# Designing a minibinder for a TetR-type protein

How does a small helical protein grip a surface where hydrophobic side chains sit among acids and bases? It has to cover the greasy atoms without crowding them or leaving a buried charge unpaired. That is the problem posed by this target, an HTH tetR-type domain-containing protein from Actinomycetes.

Target sequence: MTWLRDEKSEAAAEKILDAAAELFVERGVATTGMGDIAKAAGCSRATLYRYFDGRGALHRAFVHREARRLGEQVAAEVADIADPAERITDAILASVRAVRETPSLAAWFAVGDAGIASELASTSEVIEVLGVTFLAGTAGGDPAELPRQARWVVRVIVSLLTVPGVDDADERAMVEQFVVPALVPGQAIVPNA

Starting 63-residue minibinder: EPGLTYFDRKEREREEAALEPMKVLRQMAEAKAAGDDDIDKLERLQRQYKEALKNVKKVFKGQ

Predicted structure:
Amino acid sequence: MTWLRDEKSEAAAEKILDAAAELFVERGVATTGMGDIAKAAGCSRATLYRYFDGRGALHRAFVHREARRLGEQVAAEVADIADPAERITDAILASVRAVRETPSLAAWFAVGDAGIASELASTSEVIEVLGVTFLAGTAGGDPAELPRQARWVVRVIVSLLTVPGVDDADERAMVEQFVVPALVPGQAIVPNA
Amino acid sequence: EPGLTYFDRKEREREEAALEPMKVLRQMAEAKAAGDDDIDKLERLQRQYKEALKNVKKVFKGQ
């Protein structure tokens, strides 16, 4: 009984988030209300609120789900890159590209909506630990600095999504020259460790 | 007004799992700032960190 209720609850929550994703593309994030989502998901507002206690909770759940999916996708894409600096560079750029290529994610960075994504990404322990997990699995570095480094990487990704570089080569150059060297200095700079 | 649901419980579990490695890393950062050279303590923190990350991966992926 309980496990069937749990499976139905999870399936319903996923259906609600999928309906929200479609509306985010069609109407924008800030302009999509809970009533719109309930209607698109085929449930009542009361049912929707059983799963998400307000729009902020729904936004957080959506962003966390997508960040987890993105983290898995990116980790797989760069798994065979042996050089830590190259792996981190490609992971950052792959994250940016994946968001841009996914309309329901790209919608969060449209003018007027980017503040919501920036706030969620910058204050989420879930997103921060995804960054920590990735950086820790890459060679070198002081574990004590991983949280700050993860927060910096998230800020870089959000910045590029909000204000793109001139082109892909410009964005790669920014990351390679001004971001990644600070993330891997123990590999090149700390020979006594 | 709705009470906790299975999905809301799963989200809370993910958020709680994410806190533990962050707590351990904060303790490592505090030890570094204090110049704490206790090798046994540092090794315990690294082990706790690795275990906490294993749990995060399990909770995030095993949904």

Every structure and binding effect described here is computed, not measured. Each variant is built on, and compared with, the best design so far, called the incumbent.

## 1. L19R/M22L

Both positions lie in binder helix 1. The starting design cannot be placed reliably on the target, so neither old residue has contacts to describe. Carrying L19R/M22L, the design is predicted to be a far stronger binder, and it becomes the incumbent.

R19 forms a salt bridge with target E125, while L22 rests against target E125, E128 and V129. A charge pair beside a hydrophobic contact plausibly anchors the helix, though the credit cannot be divided.

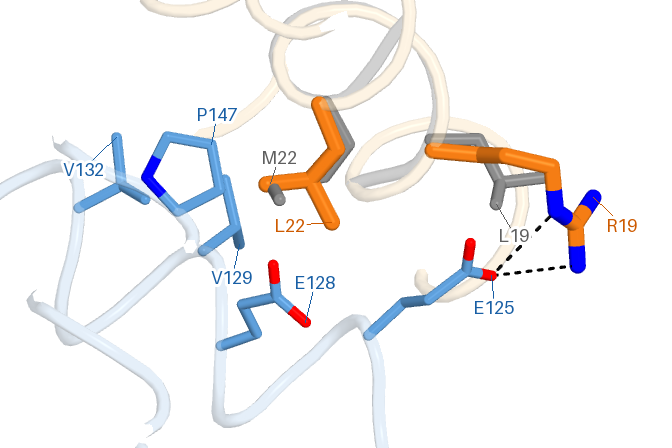
L19R and M22L near target E125, E128 and V129, with old side chains gray, new ones orange and target residues blue. Only one of the repeated predictions is pictured each time, with dashes for its possible hydrogen bonds; only those that persist from model to model count as bonds in the text.

## 2. Q46Y/K61F

Neither of these helix 2 residues makes lasting contact with the target. Modeling suggests that the binder gains affinity with Q46Y/K61F, and both mutations are kept.

Y46 meets target P143, and F61 lies against target R68, E72 and L130. Binder L22 also reaches target P147, while binder F7 and L25 lose target L17 and V132, respectively. The rings probably help by covering more surface, but either could be doing most of the work.

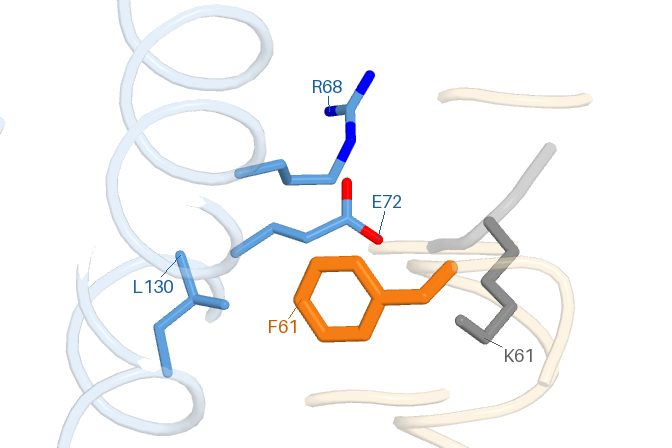
K61F beside target R68, E72 and L130.

## 3. A18V/F60Y

A18 in helix 1 sits against target E125, V126 and V129, and F60 in helix 2 covers target R68, V126, V129 and L130. The pair seems to hurt predicted binding badly, so the incumbent stays.

No reliable binding mode emerges. Valine may crowd a space that fits alanine, or the tyrosine hydroxyl may be buried without a partner.

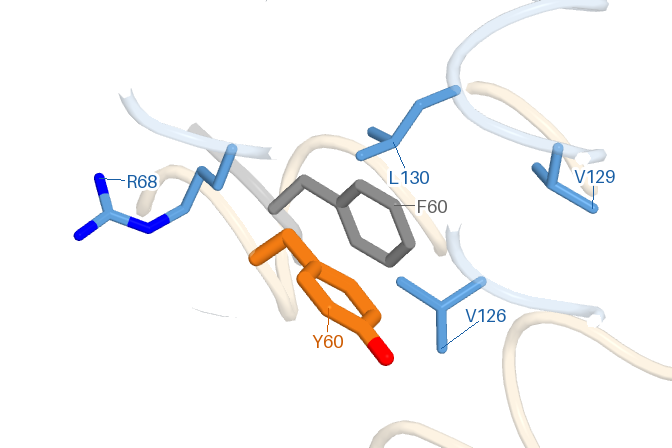
F60Y beside target R68, V126, V129 and L130.

## 4. A18I/Y46M

Here isoleucine replaces the alanine facing target E125, V126 and V129, and methionine replaces the tyrosine on target P143. In the model, this variant looks like a much worse binder than the incumbent and is dropped.

Again the complex is too uncertain to inspect. Both variants with a branched residue at binder position 18 share this fate, which suggests limited room there, although each carries a second mutation.

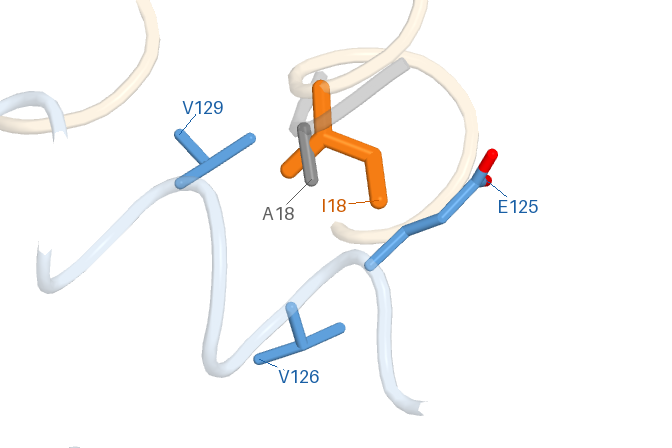
A18I beside target E125, V126 and V129.

## 5. Y6L/R14P

In helix 1, Y6 lies along target D6, S9 and E10, and R14 leans on target R68 despite their like charges. Predicted engagement of the target wanes sharply with Y6L/R14P, and neither is kept.

L6 touches only target D6, while P14 still meets target R68. Binder E15 gains target H64, but binder F7 loses target A61. Proline lacks the backbone NH that a helix uses for hydrogen bonding, so distortion is one likely cause and the missing ring another.

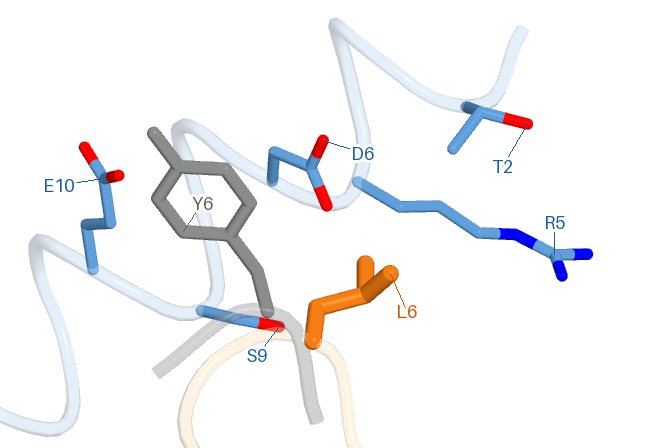
Y6L beside target D6, S9 and E10.

## 6. R14Q/F60L

This variant removes the positive charge next to target R68 and shrinks the side chain covering target R68, V126, V129 and L130. Carrying both mutations, the design is expected to bind more weakly than the incumbent, which stands.

Q14 hydrogen-bonds to target R68. L60 makes a backbone hydrogen bond with that arginine and still touches it and target L130, but leaves both valines. Leucine may fill this patch less well, or R14 may contribute useful packing despite its charge.

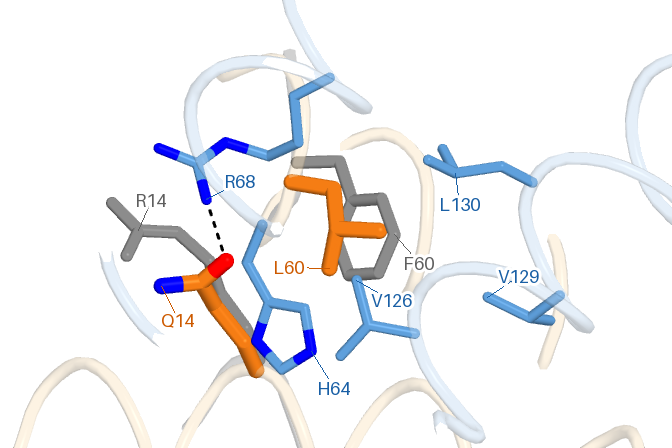
R14Q and F60L near target R68, V126, V129 and L130.

## 7. E15Y

E15 in helix 1 only grazes target R60, H64 and V126. Modeling suggests that the binder loses affinity upon E15Y, so glutamate stays.

Y15 does settle against target H64 and V126. That added contact perhaps fails to repay the loss of a negative charge near target R60.

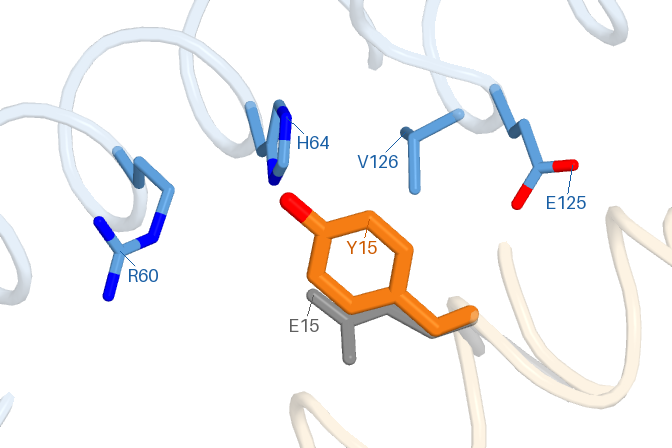
E15Y beside target R60, H64 and V126.

## 8. L25Y

L25, further along helix 1, contacts target P143 and P147. L25Y seems to hurt computed binding severely and is set aside.

Y25 keeps target P147 but trades P143 for A144. Binder M28 now touches target P143, and binder L53 reaches target V132. These shifts suggest that a side chain of different shape makes the binder sit less favorably.

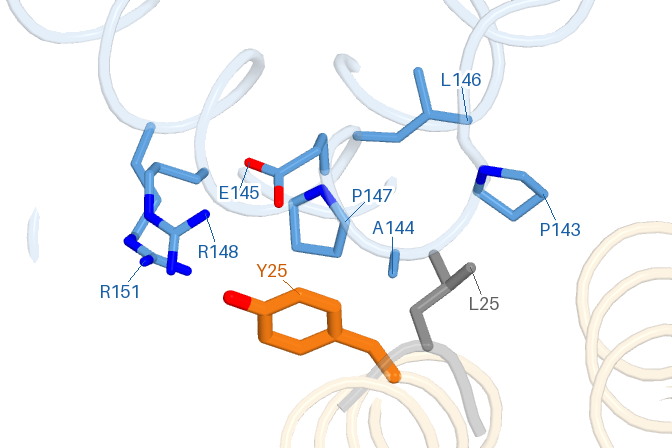
L25Y beside target P143, A144 and P147.

## 9. L22F/F60I

Binder L22 nestles among target E125, E128, V129 and P147, while binder F60 spans target R68, V126, V129 and L130. The L22F/F60I variant looks like a far worse binder in the prediction, and the incumbent holds.

There is no trustworthy placement to examine. Phenylalanine could be too bulky at position 22, or beta-branched isoleucine could be the wrong shape at position 60.

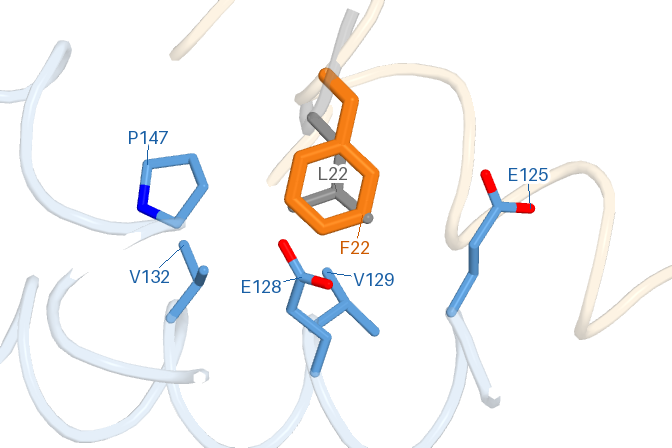
L22F beside target E125, E128, V129 and P147.

## 10. D8Q

D8, early in helix 1, just brushes target R50 and Y51. Modeled engagement of the target intensifies with D8Q, making this variant the incumbent.

Q8 hydrogen-bonds to the backbone of both target residues and rests against Y51. Glutamine is one carbon longer than aspartate and can donate hydrogen bonds as well as accept them, which probably explains the gain.

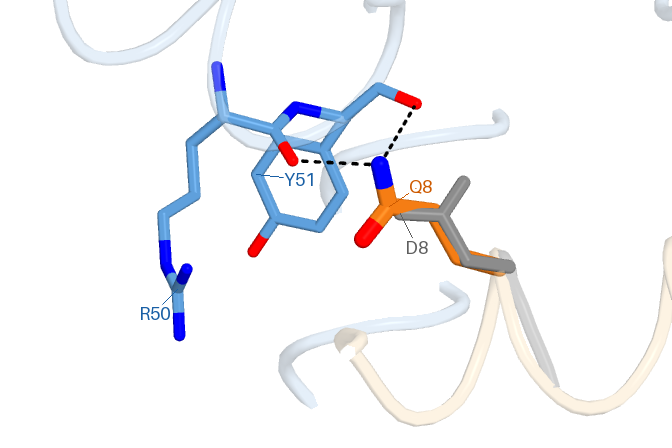
D8Q beside target R50 and Y51.

## 11. E11A

E11 in helix 1 makes only glancing contact with target A61, H64 and R68. Carrying E11A, the design is predicted to be a far weaker binder, so the mutation is discarded.

A11 has no persistent target contact. So little packing is lost that contacts alone don't explain the drop. The carboxylate may offset the positive charge where target R68 and binder R14 meet.

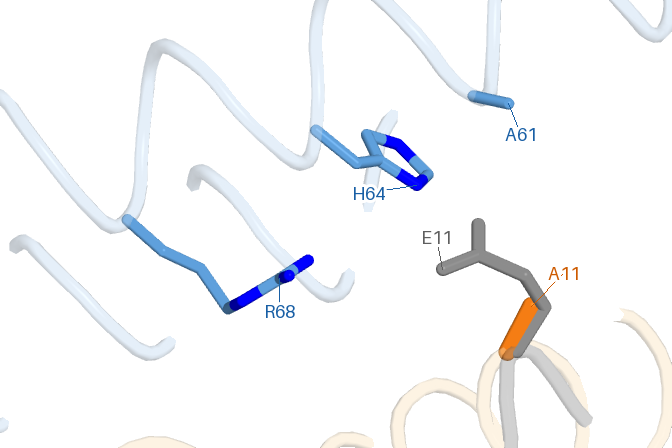
E11A beside target A61, H64 and R68.

## 12. R19K

Binder R19 lies against target E125 and forms a salt bridge with it. Modeling suggests that the binder roughly retains its affinity upon R19K, and the incumbent keeps arginine.

K19 scarcely reaches target E125. The close salt bridge therefore looks dispensable, and a positive charge nearby may be enough.

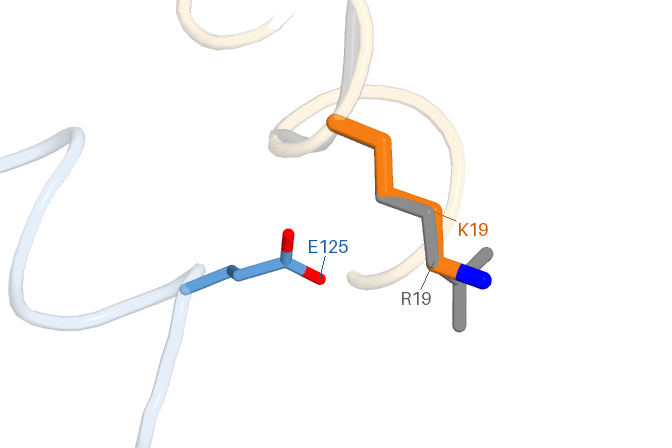
R19K beside target E125.

## 13. E11L

Leucine now replaces the binder glutamate that skims target A61, H64 and R68. E11L seems to hurt predicted binding greatly and is not adopted.

L11 contacts target A61, while binder F7 moves from that alanine to target Y51. Binder Q8 loses its hydrogen bond to the target Y51 backbone, and binder R9 loses its salt bridge with target D6. Since small and large nonpolar replacements both fare badly, the missing charge is the likeliest common cause.

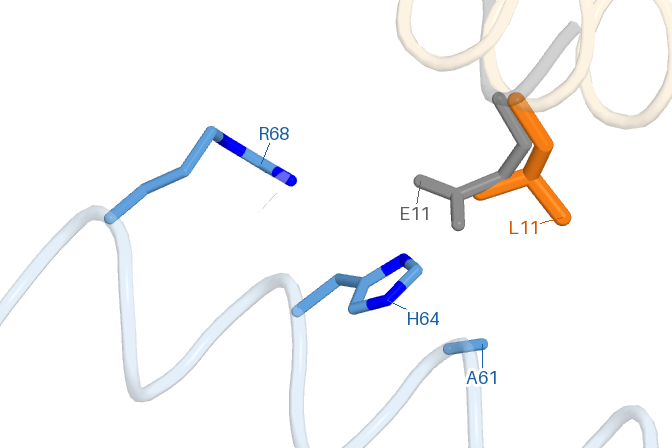
E11L beside target A61, H64 and R68.

## 14. R14W/L25V

Binder R14 leans on target R68, and binder L25 bridges target P143 and P147. By computation, R14W/L25V looks like a much worse binder, leaving the incumbent in place.

W14 still contacts target R68. V25 touches both prolines plus target A144, and binder M28 gains target P143. However, binder Q8 loses its hold on target R50 and Y51. Either mutation might shift helix 1 enough to break those distant hydrogen bonds.

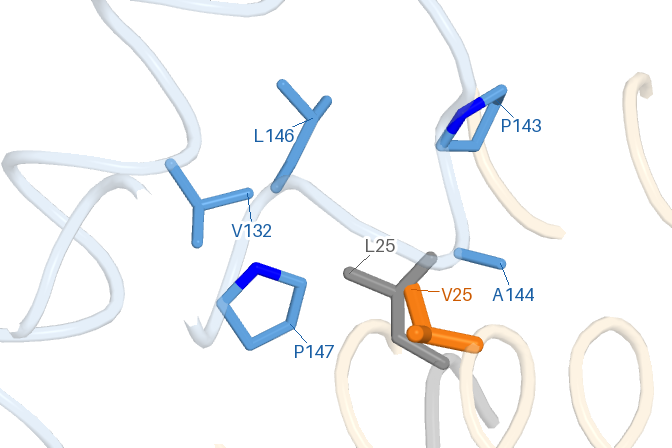
L25V beside target P143, A144 and P147.

## 15. F60M

This time binder F60, which covers target R68, V126, V129 and L130, changes alone. Predicted engagement of the target persists essentially unchanged with F60M, and phenylalanine is retained.

M60 keeps all those partners except target V129. Neither that contact nor an aromatic ring appears essential, presumably because a long, flexible hydrophobic chain fills much the same space.

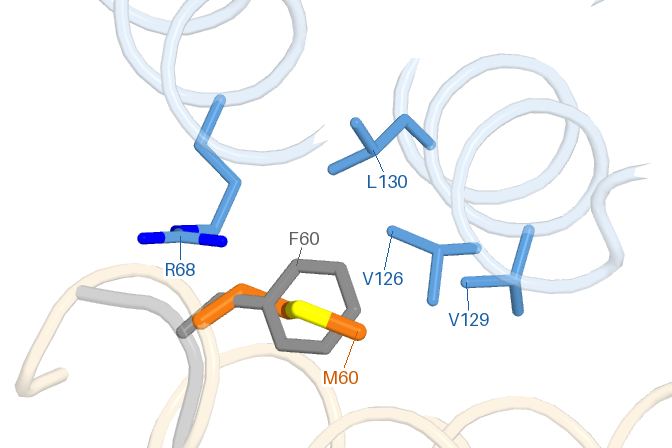
F60M beside target R68, V126, V129 and L130.

## The final design

The best design overall is variant 10, which carries L19R/M22L, Q46Y/K61F and D8Q. It has a confidently modeled interface and is predicted to bind far better than the start.

Final sequence: EPGLTYFQRKEREREEAAREPLKVLRQMAEAKAAGDDDIDKLERLYRQYKEALKNVKKVFFGQ

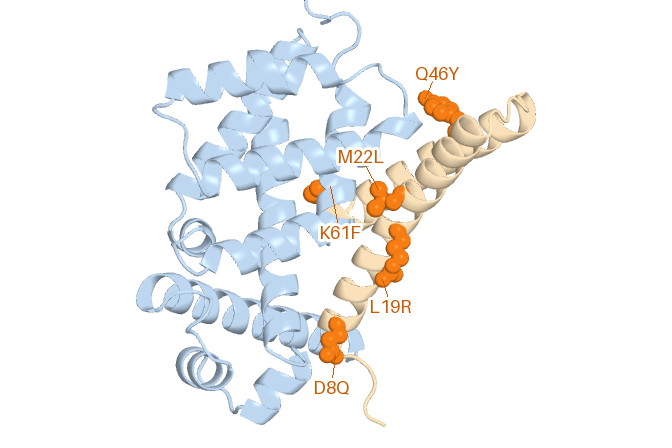
The whole final complex, with the target pale blue, the binder pale orange and side chains that differ from the start as orange spheres.

## What this target wants from a binder

The predictions favor a hydrophobic center over target V126, V129 and L130, supplied by binder A18, P21, L22, V56, F60 and F61. Position 18 probably needs to stay small, while position 60 accepts phenylalanine or methionine. Beside this center, binder L25 covers target P143 and P147, with binder Y46 also on P143.

Around the edge, the models prefer glutamine at binder position 8 to reach the backbone of target R50 and Y51. They also favor glutamate at binder positions 11 and 15, near the target's arginines, and arginine or lysine at 19, near target E125.

The clearest things to avoid are nonpolar replacements for binder E11 and tyrosine at 15 or 25. Branching at 18, phenylalanine at 22 and proline at 14 are also suspect, though each appears only alongside another mutation. A lightly touching charged residue can matter greatly to predicted affinity here, so check its electrostatic surroundings before trading it for more packing.